The target was a STAS domain-containing protein. Its binding site was mostly helical, with adjoining loops, and mixed small and hydrophobic side chains with polar and acidic ones.

Target sequence: MSLIFKGNVAHLVDQVTVEDAETLLEWLTQQPVGKVNLKKLEHLHAANLQVLMATCPKVTAWPANPDTRAWLDAALQQS

The starting design was an 86-residue minibinder that met this site with three helices: MKSFRRRVRVKFRMALKLPGIDREQIFKILDENDEDIHEKFKELLKEGSSREDFQKAFQESFDKFVKKIQKVLKENGFDFDIEDDD

The predicted pose of the binder on its target:
């Protein structure tokens, strides 16, 4: 599973695909204080980026990959 | 007016779940958006672009995606009215 939900934190791991976007959106919509951990994220399909931009969750950890971190930081505005 | 953000969210969810919608067409648009934004990301990273440049590129890519999805929804008989008539 590329999405792992632990309490109020969604962990996006490795490859987060277009098929994950519906699940992520539903979870974040139902979790008004939902957060995301991106530490182990390697690739994020743009559909999930749109989910994150629409729901504006707090990011508890940014990707270890510096290139992935750079563009996600810019896209989400909340760094 | 206040439903604008909800209408954007609904368009995304409806495009993937609507009966009679061509899911393959929607996946193509999503994949095109993914390729577009990642290509722009690579260019901006090489140039050492500012955070604002990244944000503008994402917004432009998102706007294109929304327009394409709205066209597909309209072609399938779903029309979202987000404009005030005042």
């Amino acid at each position: 599973m590329s999405l792992i939900f632990k309490g109020n934190v969604a962990h996006l791991v490795d490859q987060v695909t277009v098929e994950d976007a519906e699940t992520l959106l539903e979870w974040l919509t139902q979790q008004p204080v939902g957060k995301v951990n991106l530490k182990k994220l390697e690739h994020l399909h743009a559909a999930n980026l749109q989910v994150l931009m629409a729901t504006c969750p707090k990011v508890t950890a940014w990707p270890a990959n510096p290139d992935t971190r750079a563009w996600l930081d810019a896209a989400l505005q909340q760094s | 007016m206040k439903s604008f953000r909800r209408r954007v969210r609904v368009k995304f969810r409806m495009a993937l779940k609507l009966p009679g919608i061509d899911r393959e067409q929607i996946f193509k648009i999503l994949d095109e958006n993914d390729e577009d934004i990642h290509e722009k990301f690579k260019e901006l990273l090489k140039e050492g672009s500012s955070r604002e440049d990244f944000q503008k590129a994402f917004q432009e890519s998102f706007d294109k995606f929304v327009k394409k999805i709205q066209k597909v929804l309209k072609e399938n008989g779903f029309d979202f009215d987000i404009e005030d008539d005042d």

All structures and binding effects here came from a prediction model, so they are plausible estimates and were never measured. Each round made substitutions in the template, the best binder up to that point.

## Round 1: L16R + F58W

L16R + F58W left predicted affinity about the same. On binder helix 1, R16 added a salt bridge to target E22. On helix 3, the larger W58 kept target L49 but traded W71 and A75 for M53. Gains and losses may have cancelled, and the starting design remained the template.

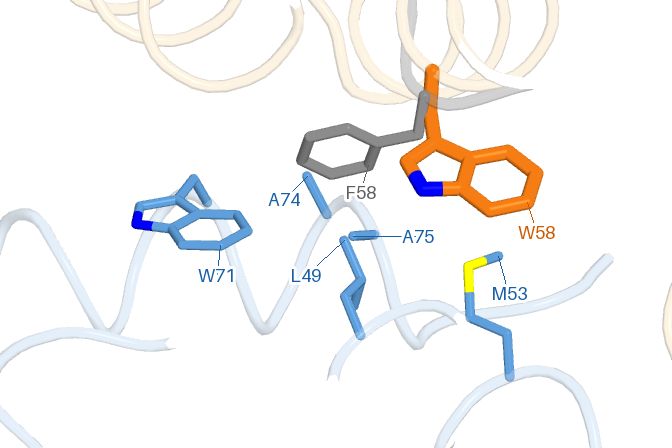
F58W near target L49, M53, W71 and A75, with the old side chain gray, the new one orange and target residues blue. Here and below, any dashes link polar atoms that lie close in one sampled model; the text goes by what most predictions agree on, which may be fewer bonds.

## Round 2: D34Y + F65W

D34Y + F65W ranked lower and was dropped. Binder D34, on helix 2, had nestled against target H45 and A46, hydrogen bonding to the A46 backbone, while F65 lay against target Q50. The variant could not be placed reliably, so crowding by the larger rings was only a possible cause.

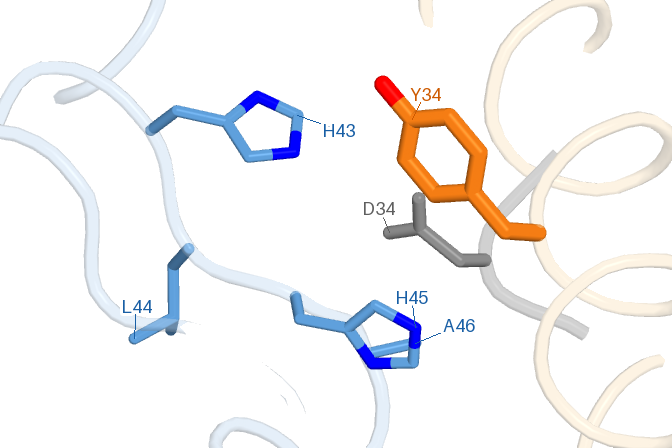
D34Y, laid onto the earlier design's pose, near target H43, L44, H45 and A46.

## Round 3: R51F

R51F, on helix 3, was predicted to destabilize the complex and was discarded. The arginine had formed a salt bridge with target D73 and rested on A74. No dependable pose emerged, but phenylalanine cannot pair with a carboxylate, which suggested that the charge mattered.

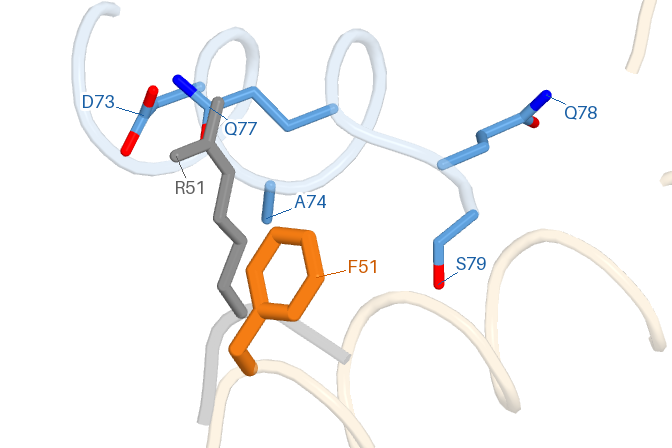
R51F near target D73, A74 and Q77.

## Round 4: R9Y + L16F + F58A

With R9Y + L16F + F58A, predicted affinity increased, giving a new template. Binder Y9 still met target L25, and F16 still met E22. A58 gave up target L49 and W71 and only grazed M53 and A75, while binder F12 lost target A21. Less bulk at 58 may have let the helices settle differently, but no substitution could be credited individually.

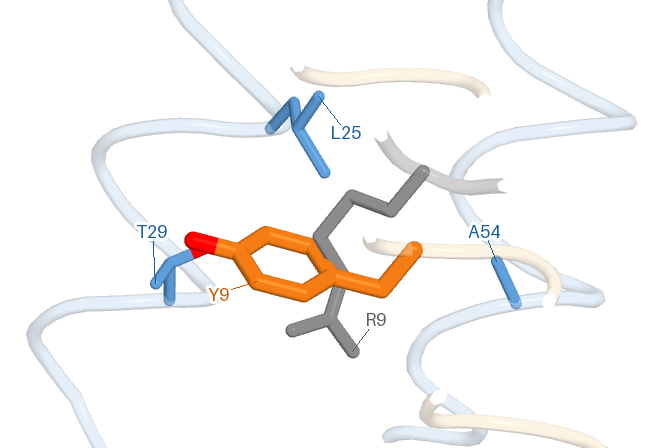
R9Y near target L25, T29 and A54.

## Round 5: D34S + H38N + F54Q

D34S + H38N + F54Q ranked far worse and was rejected. In the template, D34 and H38 had hydrogen bonded to the backbone of target A46 and L44, respectively, and both H38 and F54 had leaned on target W71. The variant's pose was uncertain. Shortening the backbone's partners while stripping rings from around W71 may have removed too much support.

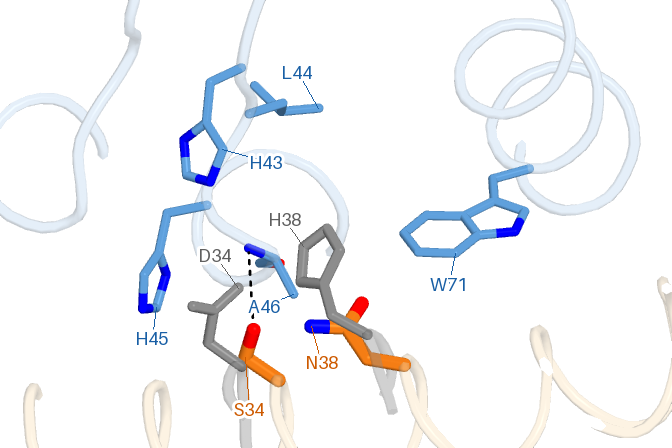
D34S + H38N near target H43, L44, H45, A46 and W71.

## Round 6: Y9H + R23K

Y9H + R23K made no clear difference to the ranking, so the template stayed. H9 kept target L25, reached T55 and hydrogen bonded to T29. K23 formed a salt bridge with target E22, where R23 had lacked a steady partner. Binder R5, however, lost target A54, perhaps offsetting these gains.

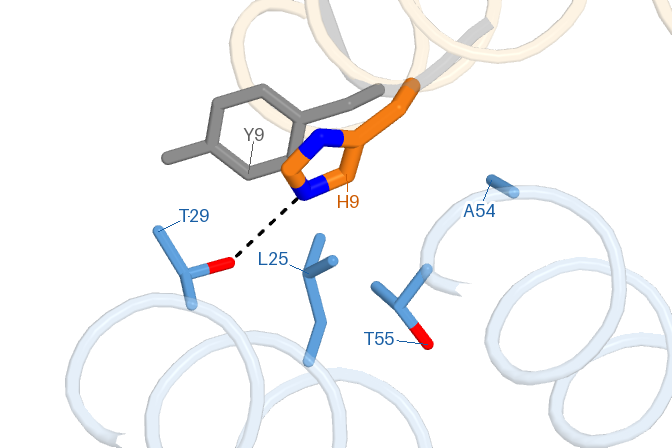
Y9H near target L25, T29, A54 and T55.

## Round 7: F41L + Q55K

Predicted affinity held steady with F41L + Q55K, and neither was retained. L41, on helix 2, lay against target W71 as the phenylalanine had. K55, like the glutamine, only brushed target A74 and Q77. Elsewhere, binder R13 lost its salt bridge to target E26, and binder F54 lost target A74.

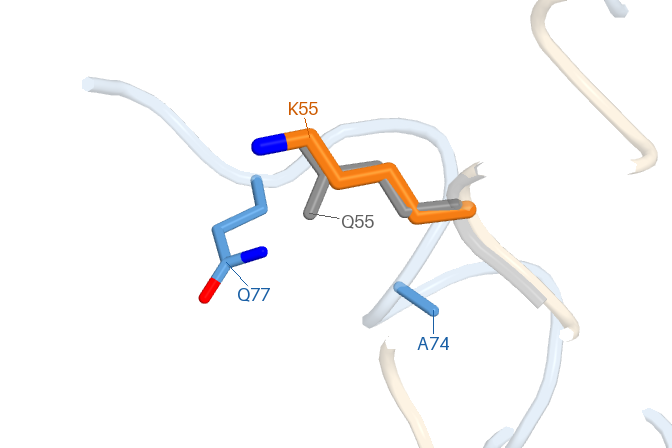
Q55K near target A74 and Q77.

## Round 8: F12L + K17T

F12L + K17T ranked level with the template, which was kept. F12 had no steady contact in this template, whereas L12 reached target Q50 and V51. Binder F4, V8 and F16 also gained contacts with target M53, Q50 and A21, respectively. T17 lost the lysine's salt bridge to target E26, plausibly balancing the added packing.

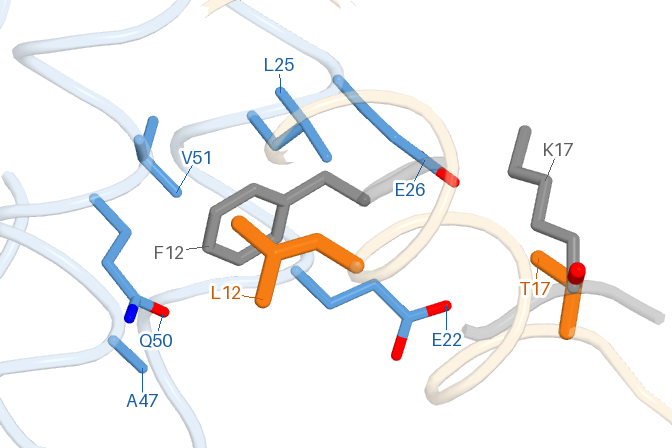
F12L + K17T near target E22, L25, E26, Q50 and V51.

## Round 9: N33K + S61D

N33K + S61D was expected to reduce affinity and was set aside. Both original binder residues had sat lightly against target Q50, with N33 also near A46. The model found no trustworthy arrangement for the variant. Charges may have been costly there, since they shed water less readily than neutral polar groups.

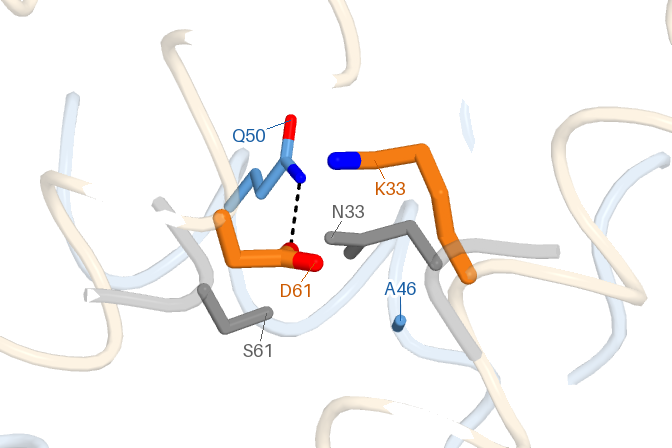
N33K + S61D near target A46 and Q50.

## Round 10: Y9T + Q55N

Y9T + Q55N was predicted to stabilize the complex and became the template. The small T9 exchanged tyrosine's packing on target L25 for light contact with L25, T29, A54 and T55. N55 hydrogen bonded to the target A74 backbone and lay against Q77, both of which glutamine had merely skimmed.

Binder R13 also gained target L25, F62 gained A54, and S61 hydrogen bonded to Q50. Together, the shorter side chains seemed to allow a closer fit.

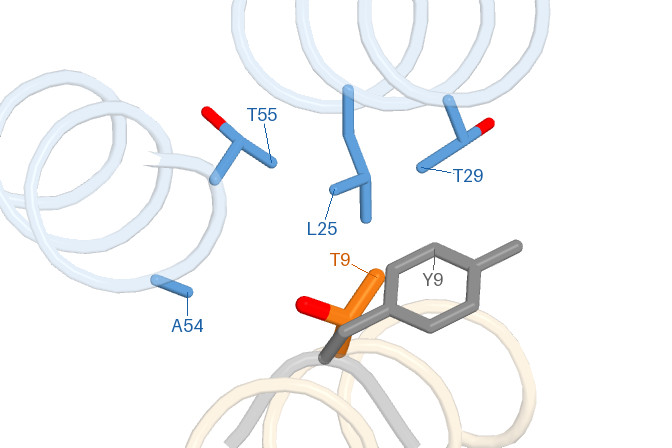
Y9T near target L25, T29, A54 and T55.

## Round 11: F41L

On its own, F41L ranked higher and was carried forward. Leucine kept target W71 but gave up L49, and binder R51 lost target Q77, so the contacts did not explain the gain. In round 7, either the accompanying Q55K or the older template could have masked the benefit.

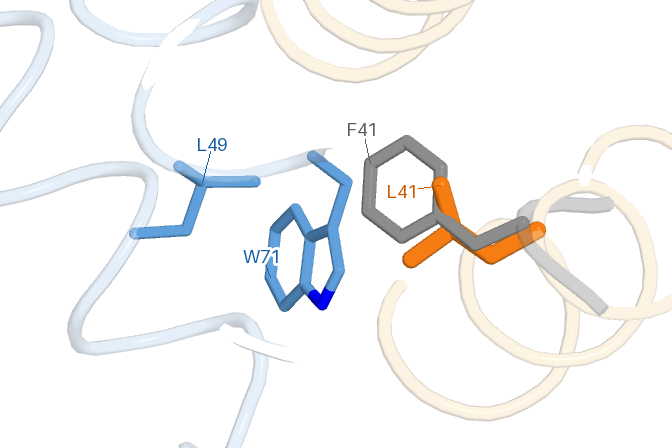
F41L near target L49 and W71.

## Round 12: I37L + E75K

Predicted affinity decreased with I37L + E75K, leaving the template unchanged. L37, on helix 2, sat more firmly against target A46 than isoleucine had, and binder position 75 had no steady target contact with either charge. The interface offered no evident cause.

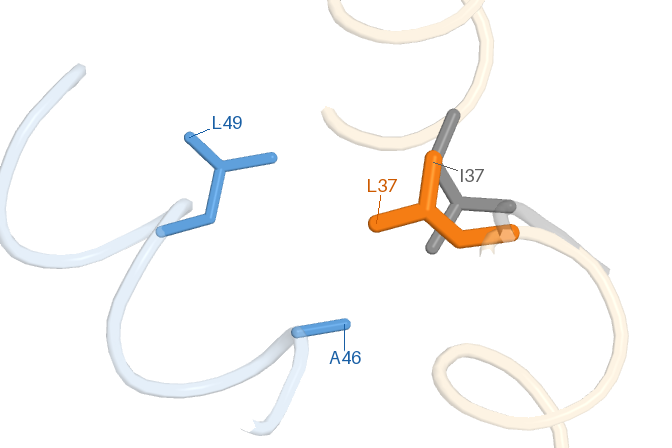
I37L near target A46 and L49.

## Round 13: F12L

F12L alone ranked worse and was not adopted. In this template, the F12 ring rested on target L25, Q50 and V51, while leucine only grazed these and A54. The ring had apparently become useful since round 8, when it had no steady contact to lose.

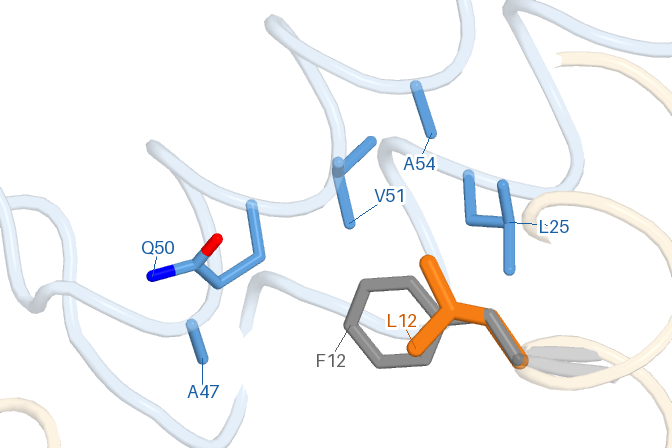
F12L near target L25, Q50, V51 and A54.

## Round 14: D31N + H38Q

D31N + H38Q was expected to enhance affinity, and the pair entered the template. N31 preserved the hydrogen bond to target H45 without a charge. Q38 hydrogen bonded to the target L44 backbone, whereas H38 by then only brushed L44, A46 and W71. Glutamine may have offered better reach than the asparagine of round 5, though neither was tested alone.

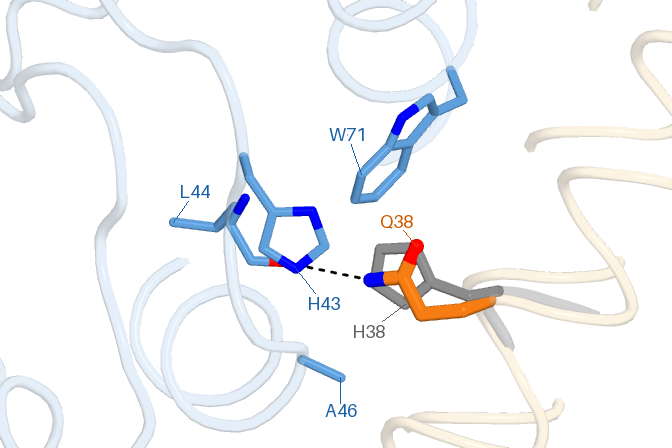
H38Q near target H43, L44, A46 and W71.

## Round 15: S3A + F12L + K17T

S3A + F12L + K17T ranked below the template and was abandoned. Binder position 3 still had no steady contact, and position 17 stayed at the fringe of target E22 and E26. L12 again loosened the packing on target L25, Q50 and V51, and binder R5 lost target M53. Given round 13, losing the ring was the likeliest cause.

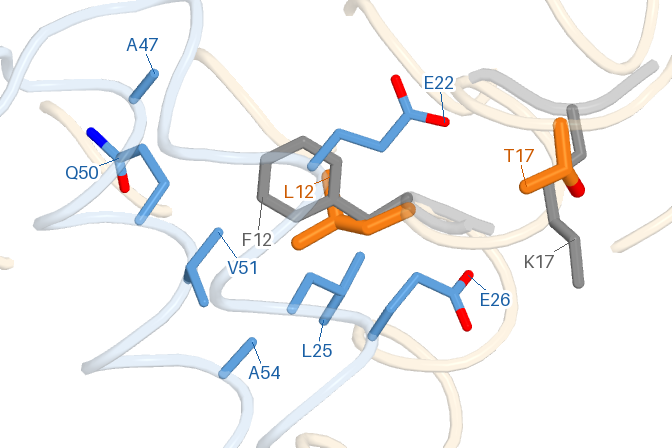
F12L + K17T near target E22, L25, E26, Q50 and V51.

## Round 16: F12L + R51K

F12L + R51K lowered predicted affinity, so the template stood. L12 made only faint contact with target L25 and A54, although binder V8 gained A54. K51 kept the salt bridge to target D73 but swapped a hydrogen bond to the D73 backbone for one to Q77. Because F12L had already ranked lower alone, lysine's own effect remained unclear.

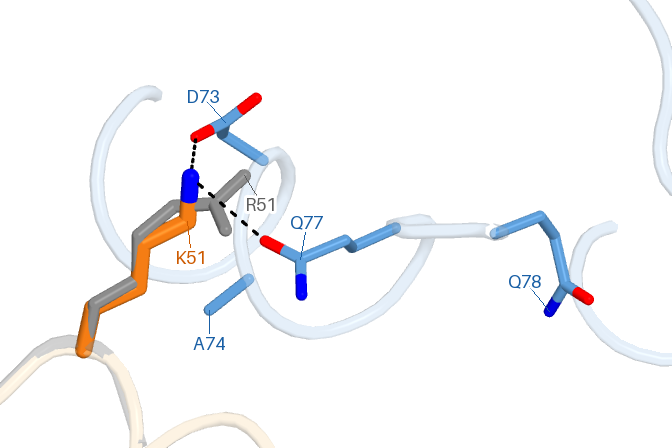
R51K near target D73, A74 and Q77.

## The resulting design

The best design came from round 14 and carried R9T + L16F + D31N + H38Q + F41L + Q55N + F58A. It ranked far better than the start, with a confidently predicted interface.

Final sequence: MKSFRRRVTVKFRMAFKLPGIDREQIFKILNENDEDIQEKLKELLKEGSSREDFNKAAQESFDKFVKKIQKVLKENGFDFDIEDDD

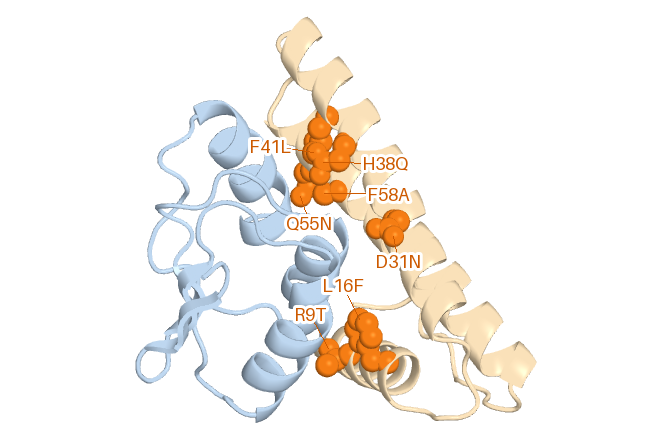
The whole final complex, with the target pale blue, the binder pale orange and side chains that differ from the start as orange spheres.

## What the predictions favored

On binder helix 1, the predictions favored an aromatic F12 over target L25, Q50 and V51, once the pose let it pack there. F16 covered target A21, E22 and L25, while the small T9 and the long R5 bonded to the target backbone at A54 and M53. Binder R13 and R23 paired with target E26 and E22, though adding salt bridges to E22 had brought no net gain.

On helix 2, they favored polar N31, D34 and Q38 along target L44 to A46, and leucine at 41 against target W71. On helix 3, they favored a positive charge at 51 for target D73, the F54 ring on W71, a short amide at 55 for the A74 backbone, and alanine at 58. Neutral N33 and S61, with aromatic F62 and F65, surrounded target Q50.

The clearest substitutions to avoid were R51F and, in the later templates, F12L. Replacing binder D34 or placing charges beside target Q50 also looked unfavorable, though only as part of combined changes. Overall, the predictions favored well-fitted side chains and hydrogen bonds to the target backbone over added bulk.